Editing an antibody Fv against a PqqD family protein

The binder covers a patch of strands and connecting loops, bordered by a helix, on a PqqD family protein from Holdemanella. All structures and effects on binding described here come from computer prediction, not from experiments.

Target sequence: MKLKDNFITHMSNGEQILVDVSGEFSGLIRNNESAARIVDCLKTETSVSKIVEQLSLEYEASNEELESAVKTVIDKLRSVGAIDE

Starting binder: VH: QVQLQQSGPGLVKPSQTLSLTCGISGDSSSSEVVYWNWLRQSPSRGLEWLGRTLSPIPGLNDYAVSMKSRITINPDTSRNQFSLQLNSVTPEDTAVYYCARQIFGDEEVSQGYIDVWGRGTLVTVSS VL: QSVLTQPPSASGTPGQRVTISCSGSSSNIGSYDVNWYQQVPGKPPKLLIYYDNKRPSGVSDRFSGSKSGTSASLAISGLQSEDEADYYCEAAILGRPDLVFGGGTKLTVL

The two are predicted to dock like this:
């Protein structure tokens, strides 16, 4: 899975902003720092397990907690059509 | 707190370019994510959205599908303003033109809402 | 010809409750929140209700919004003479960046 190319990211005042430059989604997504890190992992082809593995090197959360956070971010992105399966 | 001041000519001849500027005063935060919009209102078409520019991402503009061949919106952050250019006008472009601020509130995923409107500028297209 | 359909007029007497409908489709109201604007004659529009049912600071609790399926409704309770205005609904639309507005409803207070 991967973030669609038409969704661009921008950091503004500690928040990540996602915008659909195609105009198919007429809205804005805001992510905090940890959600932004997950979205950055999705800029290349990946999976939930690969993202969790990478985050376990960076965060002191359990793999169960990381998996839950990763799935939550992916579900938000899917709800607006931002994921290329 | 935020106020919008529009300026530009009130009379434009057919086939010319309509140009308006919106000045922004009382800005509460330069880091706030905001769309700066242009709209218009006429008796025949009612209230129409024309386009917007996203602050703080330069060059990220959306235009109404019906207008995108004729419209340009330019931010000017150094002067705290943004402009509208509408090319090749006809009398059907006669309307009151508004600039407006669109914000998103606290929602993580939202389309936004227009919380501040300019006072409007009547532009007449006539020979 | 508005994408969103509103009755062209509504009326009531002081103290009454009136409602203004806004009818759309699955691609607009069915997919996005509805915002409402009040326009007093000779003035620009003003935000009245956002995200279906939220009131900005300074808007009376006499104004309320609701949505069901592809239709939205603005309700005004305790009608007052200063409520005489035009009222517009607005939503986004799937597949393009456009904001779309209703044709407006002229409210007369008798």
């Amino acid at each position: 899975m991967k973030l669609k190319d038409n969704f661009i990211t921008h950091m503004s005042n500690g928040e990540q902003i996602l915008v659909d430059v195609s105009g198919e989604f007429s809205g804005l997504i805001r992510n905090n720092e940890s959600a932004a890190r997950i979205v950055d992992c999705l800029k290349t082809e990946t999976s939930v397990s690969k993202i969790v593995e990478q985050l376990s090197l960076e965060y002191e959360a359990s793999n169960e907690e990381l998996e839950s956070a990763v799935k939550t971010v992916i579900d938000k992105l899917r709800s607006v059509g931002a994921i290329d399966e | 707190q935020v106020q919008l001041q529009q300026s530009g000519p009130g009379l434009v001849k057919p086939s010319q370019t309509l140009s308006l500027t919106c000045g922004i005063s009382g800005d509460s935060s330069s880091s706030e994510v905001v769309y700066w919009n242009w709209l218009r209102q006429s008796p025949s078409r009612g209230l129409e959205w024309l386009g917007r520019t996203l602050s703080p991402i330069p060059g990220l503009n959306d235009y109404a599908v019906s207008m995108k061949s004729r419209i340009t919106i330019n931010p000017d952050t150094s002067r705290n303003q943004f402009s509208l250019q509408l090319n090749s006008v006809t009398p059907e472009d006669t309307a009151v033109y508004y600039c407006a601020r669109q914000i998103f509130g606290d929602e993580e995923v939202s389309q936004g809402y227009i919380d501040v409107w300019g006072r409007g500028t009547l532009v007449t297209v006539s020979s | 010809q508005s994408v969103l359909t509103q009755p062209p007029s509504a009326s009531g007497t002081p103290g009454q409750r009136v409602t203004i409908s806004c009818s759309g489709s699955s691609s607009n109201i069915g997919s996005y929140d509805v915002n409402w604007y009040q326009q007093v004659p000779g003035k620009p529009p003003k935000l009245l209700i956002y995200y279906d049912n939220k009131r900005p600071s300074g808007v009376s609790d006499r104004f309320s919004g609701s949505k069901s399926g592809t239709s939205a409704s603005l309700a005004i309770s305790g009608l007052q003479s200063e409520d005489e205005a035009d009222y517009y609904c607005e939503a986004a639309i799937l597949g393009r960046p456009d904001l779309v507005f209703g044709g407006g409803t002229k409210l007369t207070v008798l």

Numbering runs sequentially along each chain, not by an antibody scheme. Binder residues are marked heavy or light, and all others belong to the target. Each step edits the template, the best design so far, and is compared with it.

1. What follows from heavy Gly105Tyr and light Tyr32Arg? The glycine's backbone hydrogen-bonds to target Arg30, while the tyrosine rests on Ser26 and bonds to its backbone. Result: The variant is a poorer predicted binder, and the template stays. Heavy Tyr105 holds no steady contact and light Arg32 only grazes Phe25. Either loss could be responsible.

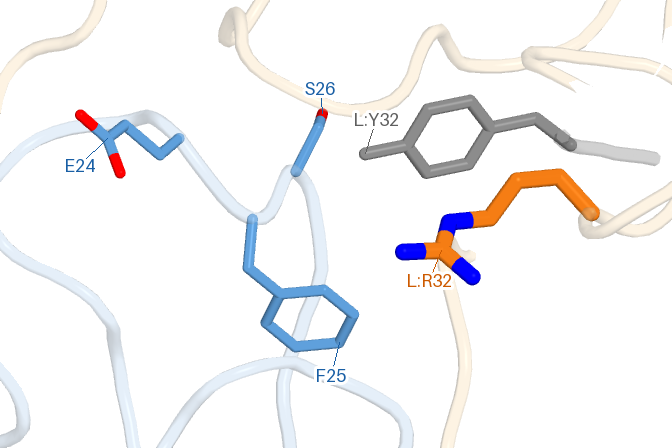
Light Tyr32Arg is shown near target Glu24, Phe25 and Ser26, with the old side chain gray, the new one orange and target residues blue. Each close-up shows one of several predicted models, with close polar atoms joined by dashes; the text goes by what most predictions agree on, which may be fewer bonds.

2. What do heavy Pro56Ile and Gln111Phe do? The proline, in CDR-H2, lies against target His10, and the glutamine, in CDR-H3, brushes Ser26 and Gly27. Result: Predicted affinity increases, and both edits enter the template. Heavy Ile56 reaches Ile17 as well as His10, and heavy Phe111 settles on Phe25 and Gly27. Both probably bury more nonpolar surface, though their shares are unknown.

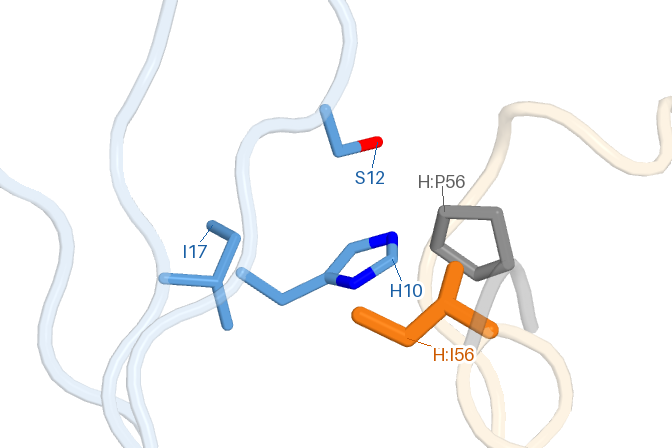
Heavy Pro56Ile is shown with target His10, Ser12 and Ile17.

3. How do heavy Phe111Ile and light Gly95His fare? The phenylalanine covers target Phe25 and Gly27, and the glycine pairs backbones with Glu24. Result: They underperform in silico and are dropped. Light His95 adds packing and another hydrogen bond to Glu24, but heavy Ile111 scarcely reaches Gly27, and light Tyr32 leaves Ser26. These losses seem to outweigh the gain.

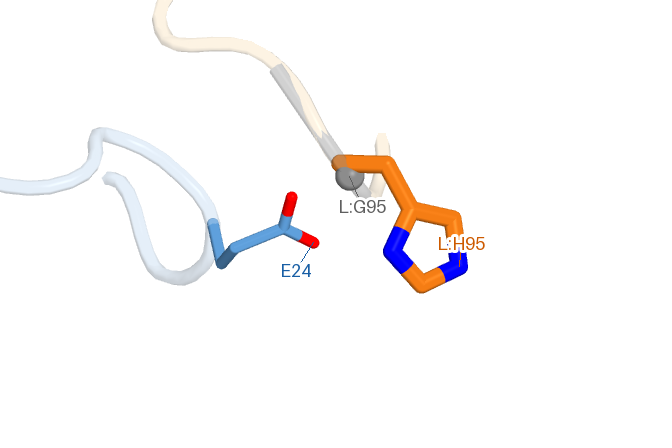
Light Gly95His is shown beside target Glu24.

4. What happens with heavy Glu108Leu and light Tyr32Thr? The glutamate pairs backbones with target Arg30 and forms a salt bridge with Lys76, while the tyrosine holds Ser26. Result: The pair is predicted to impair binding and is set aside. Heavy Leu108 keeps the backbone bond and leans on Lys76, but cannot complement its charge. Light Thr32 loses steady contact, which may also matter.

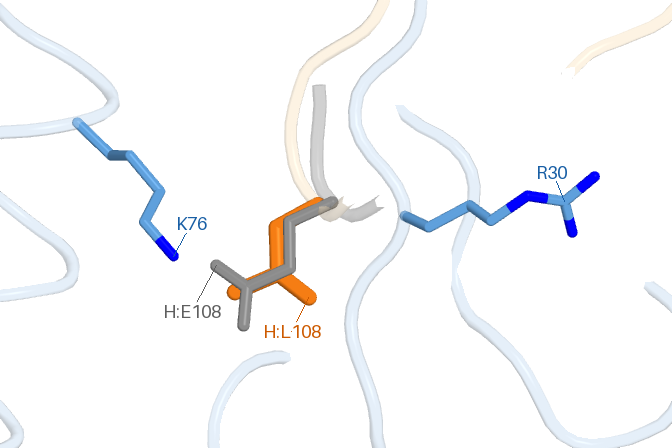
Heavy Glu108Leu is shown with target Arg30 and Lys76.

5. What about heavy Ser110Pro with light Tyr32Phe and Leu94Ile? The serine pairs backbones with target Leu28, the tyrosine bonds to Ser26, and the leucine skims Glu24. Result: Predicted affinity decreases sharply, so the template stands. Heavy Pro110 retains a backbone bond and presses on Leu28 and Arg30. Neither new light residue holds contact, and light Gly95 loses its bond to Glu24. Phenylalanine lacks tyrosine's hydroxyl and proline lacks a backbone NH, so both could weaken the hydrogen bonding.

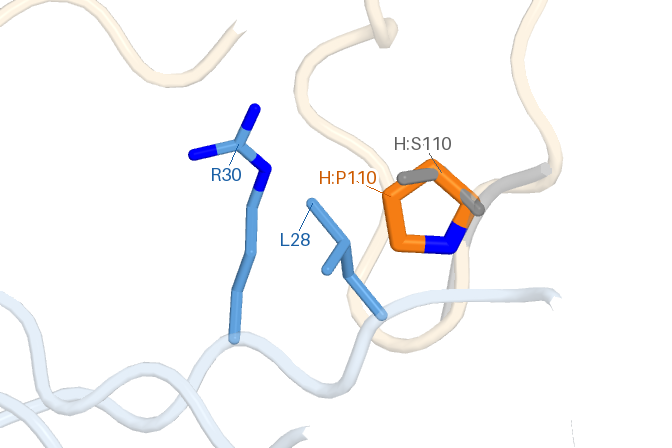
Heavy Ser110Pro is shown with target Leu28 and Arg30.

6. What comes of heavy Gln102Glu and Val109Ile? The glutamine has no lasting target contact, and the valine sits against Lys76 in the helix. Result: This is a better predicted binder and becomes the template. Heavy Ile109, one carbon larger, also reaches Val80, a plausible hydrophobic gain. Heavy Glu102 makes no steady contact, but an indirect contribution remains possible.

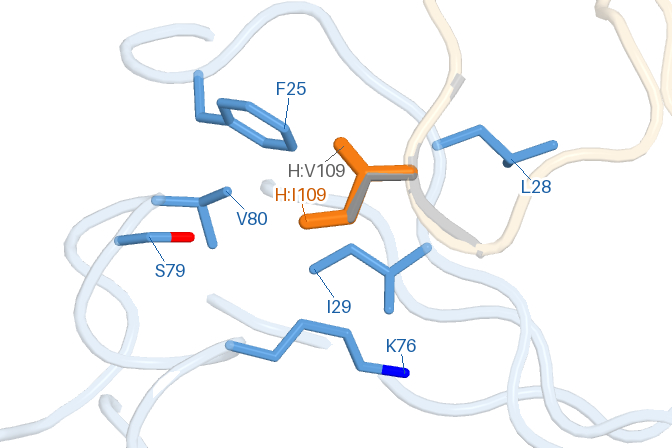
Heavy Val109Ile is shown among target Phe25, Leu28, Ile29, Lys76, Ser79 and Val80.

7. What is the effect of heavy Ile57Asp and Ser110Asp? The isoleucine lies on target Ile8 and His10, and the serine pairs backbones with Leu28. Result: The edits are expected to reduce affinity and are not kept. Heavy Asp57 hydrogen-bonds to His10 but gives up Ile8, heavy Asp110 keeps the backbone pairing, and light Tyr32 loses its bond to Ser26. Shedding water from carboxylates beside nonpolar residues is probably costly.

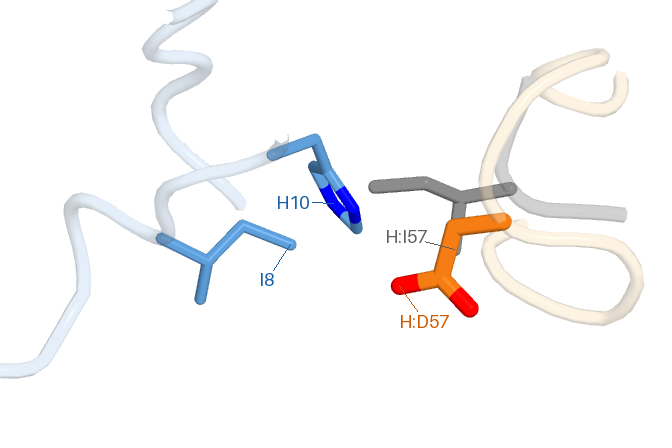
Heavy Ile57Asp is shown with target Ile8 and His10.

8. How does the binder respond to heavy Glu107Gly and Ser110Thr with light Pro97Asn? The glutamate grazes target Arg30, the serine pairs with Leu28, and the proline rests on Gly23. Result: The variant outperforms the template in silico, and all three edits carry forward. Heavy Thr110 adds packing on Leu28, likely through its extra methyl, and light Asn97 bonds to the Asp20 backbone. Heavy Gly107 remains peripheral. No single edit can take the credit.

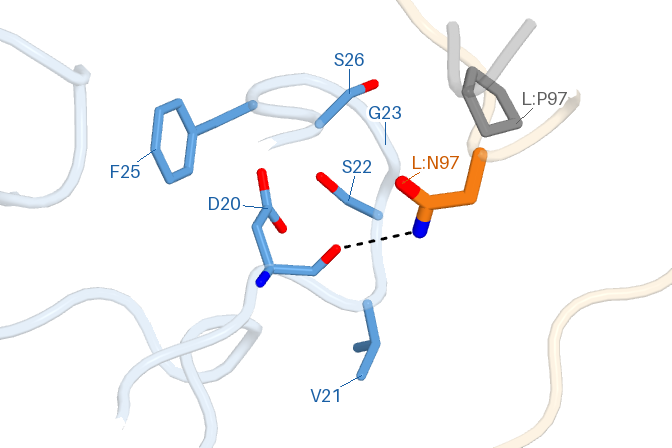
Light Pro97Asn is shown along target Asp20, Val21, Ser22, Gly23, Phe25 and Ser26.

9. Where do light Tyr32Asn and Asp98Ser lead? The tyrosine lies on target Ser26 and bonds to its backbone, while the aspartate has no stable contact. Result: They are predicted to improve binding and join the template. Light Asn32 hydrogen-bonds to Ser26, suggesting that a suitable polar group can replace the ring. Light Ser98 makes no steady contact, and the contacts alone do not explain the gain.

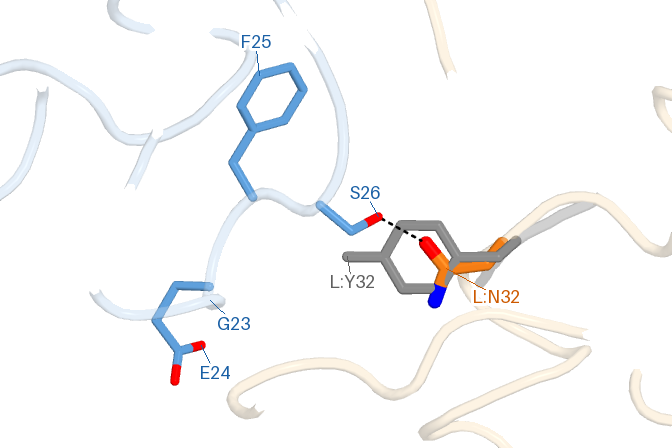
Light Tyr32Asn is shown near target Gly23, Glu24, Phe25 and Ser26.

10. What do heavy Ile103Ser and Asp106Gly bring? The isoleucine makes no steady contact, and the aspartate only brushes target Arg30. Result: Predicted affinity is essentially unchanged, and the template is retained. The replacements engage the target just as little, so these side chains probably contribute little, although heavy Leu54 slips off Val19.

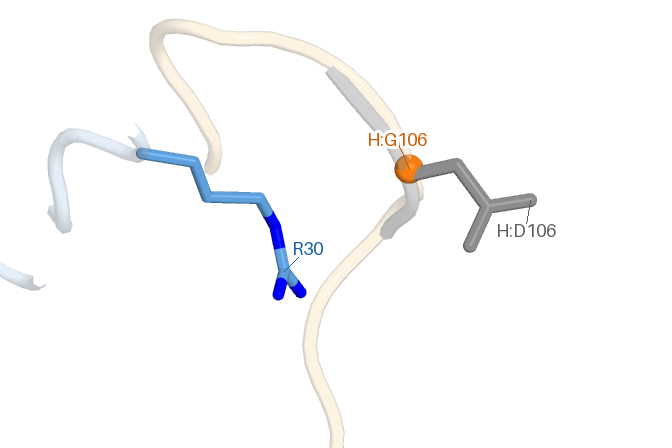
Heavy Asp106Gly is shown beside target Arg30.

11. How do heavy Ser31Lys and Gly107Ile compare with the template? The serine, in CDR-H1, hydrogen-bonds to target Asn13 and, through backbone, to Ser12. The glycine skims Arg30. Result: They make a poorer predicted binder and are discarded. Heavy Lys31 rests on Asn13 with neither bond, a likely cost, while heavy Ile107 adds no real contact.

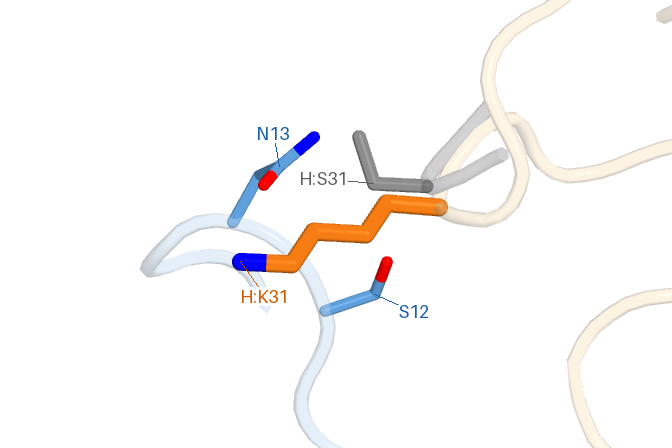
Heavy Ser31Lys is shown with target Ser12 and Asn13.

12. What follows from light Leu94Ile and Asn97Asp in CDR-L3? The leucine lies on target Glu24. The asparagine touches Gly23 and bonds to the backbones of Asp20 and Val21. Result: Predicted affinity decreases, and neither edit is kept. Light Ile94 hardly reaches Glu24, light Asp97 loses steady contact, and light Asn32 releases Ser26. Aspartate lacks asparagine's hydrogen-bond donor and may be repelled by this acidic loop.

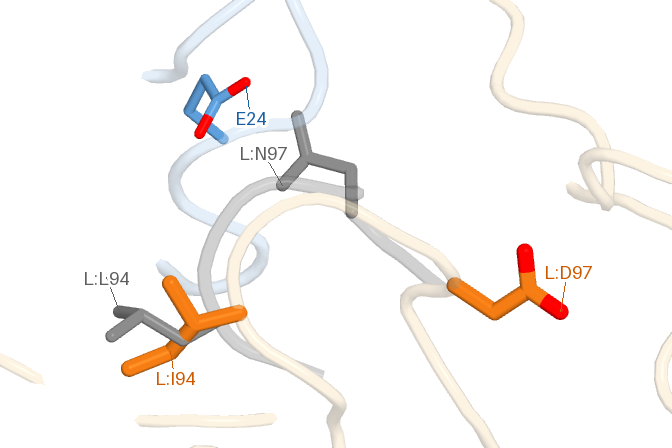
Light Asn97Asp and Leu94Ile are shown near target Glu24, with the old binder laid onto the new pose.

13. What happens with heavy Val33Ser and light Asn97Ser? The valine spans target Ile17 and Leu28, and the asparagine holds the Asp20 and Val21 backbones. Result: The variant underperforms in silico, leaving the template in place. Heavy Ser33 only grazes the valine's partners, and light Ser97 just brushes Gly23. Serine seems too small and polar for the first site and too short for the second.

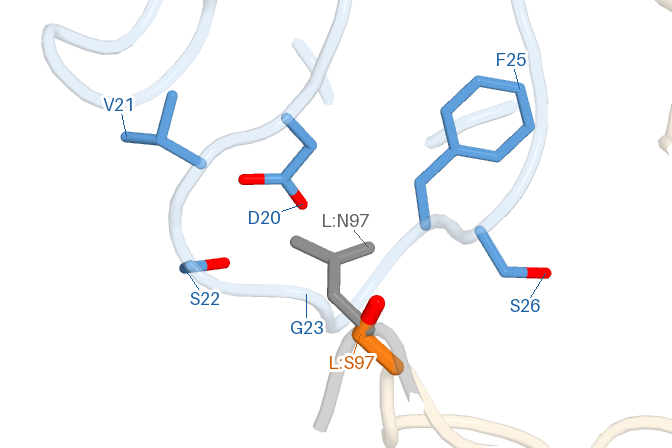
Light Asn97Ser is shown along target Asp20, Val21, Ser22, Gly23, Phe25 and Ser26.

14. What about heavy Ile56Leu and light Ile93Tyr? The heavy isoleucine contacts target His10, Ser12 and Ile17, with a backbone hydrogen bond to His10. The light one skims Gly23. Result: The pair is expected to reduce affinity and is dropped. Heavy Leu56 loses Ser12 and the bond, while light Tyr93 stays peripheral. Isoleucine's branching may fit this strand surface more closely.

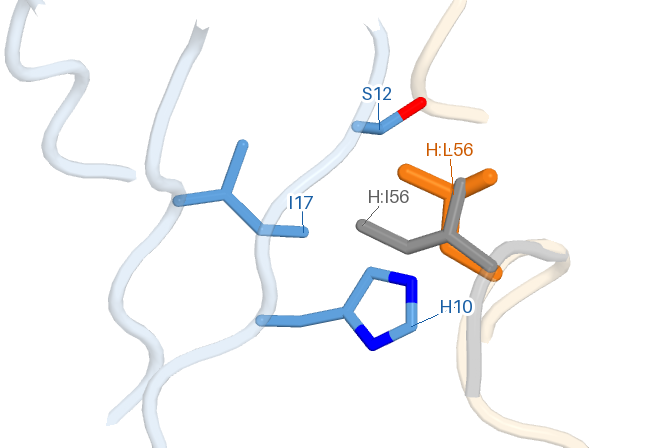
Heavy Ile56Leu is shown with target His10, Ser12 and Ile17.

15. What do heavy Ile56Tyr, Phe104Val and Thr110Asp do? The isoleucine covers target His10, Ser12 and Ile17. The other two lie on Leu28, with which the threonine also pairs backbones. Result: They are predicted to impair binding severely, and the template stays. No reliable binding arrangement emerges, so new contacts cannot be read. Crowding near His10 and lost packing on Leu28 are possible causes.

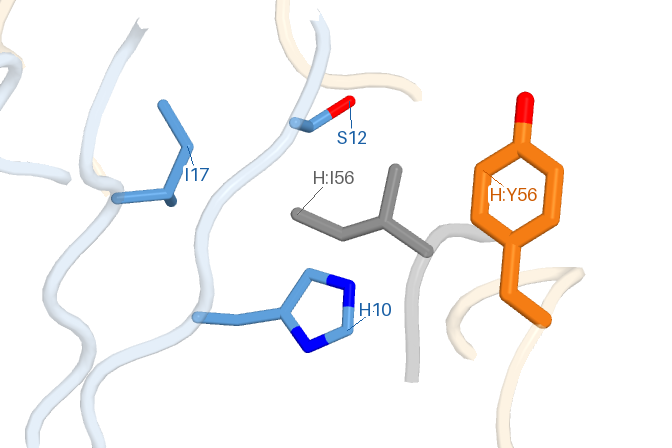
Heavy Ile56Tyr is shown with target His10, Ser12 and Ile17, with the variant laid onto the earlier design's pose.

The best design comes from step 9. It is a far better predicted binder than the start, with a confidently modelled interface. It carries heavy Pro56Ile, Gln102Glu, Glu107Gly, Val109Ile, Ser110Thr and Gln111Phe, plus light Tyr32Asn, Pro97Asn and Asp98Ser.

Final binder: VH: QVQLQQSGPGLVKPSQTLSLTCGISGDSSSSEVVYWNWLRQSPSRGLEWLGRTLSIIPGLNDYAVSMKSRITINPDTSRNQFSLQLNSVTPEDTAVYYCAREIFGDGEITFGYIDVWGRGTLVTVSS VL: QSVLTQPPSASGTPGQRVTISCSGSSSNIGSNDVNWYQQVPGKPPKLLIYYDNKRPSGVSDRFSGSKSGTSASLAISGLQSEDEADYYCEAAILGRNSLVFGGGTKLTVL

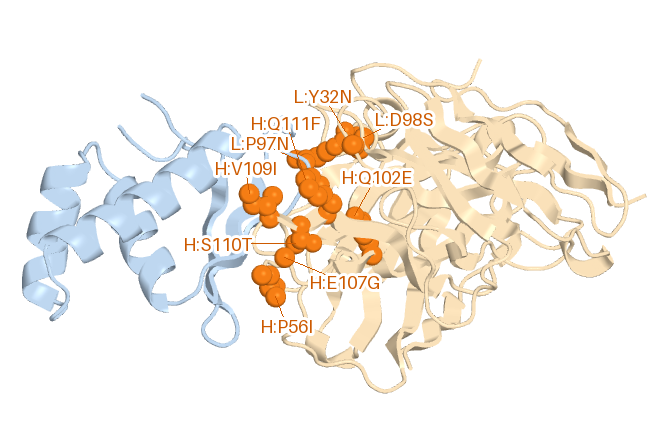
The final complex is shown with the target pale blue, the binder pale orange and side chains that differ from the start as orange spheres.

What does this target want? Every step combines edits, so preferences at single positions are inferences. The predictions favor a CDR-H3 that bonds through its backbone to target Leu28 and Arg30, using heavy Gly105, Glu108 and Thr110, with an acid at heavy 108 facing Lys76. Around it they favor well-fitted nonpolar side chains: heavy Val33 and Phe104 on Leu28, heavy Ile56 and Ile57 on His10, heavy Ile109 toward Val80, and heavy Phe111 over Phe25 and Gly27.

At the target's loops, they favor compact, neutral hydrogen bonders: heavy Ser31 for Asn13, light Asn32 for Ser26, and light Asn97 for the Asp20 and Val21 backbones. They disfavor aspartate at heavy 57, heavy 110 or light 97, proline at heavy 110, bulk in place of heavy Gly105, and smaller side chains at the nonpolar contacts.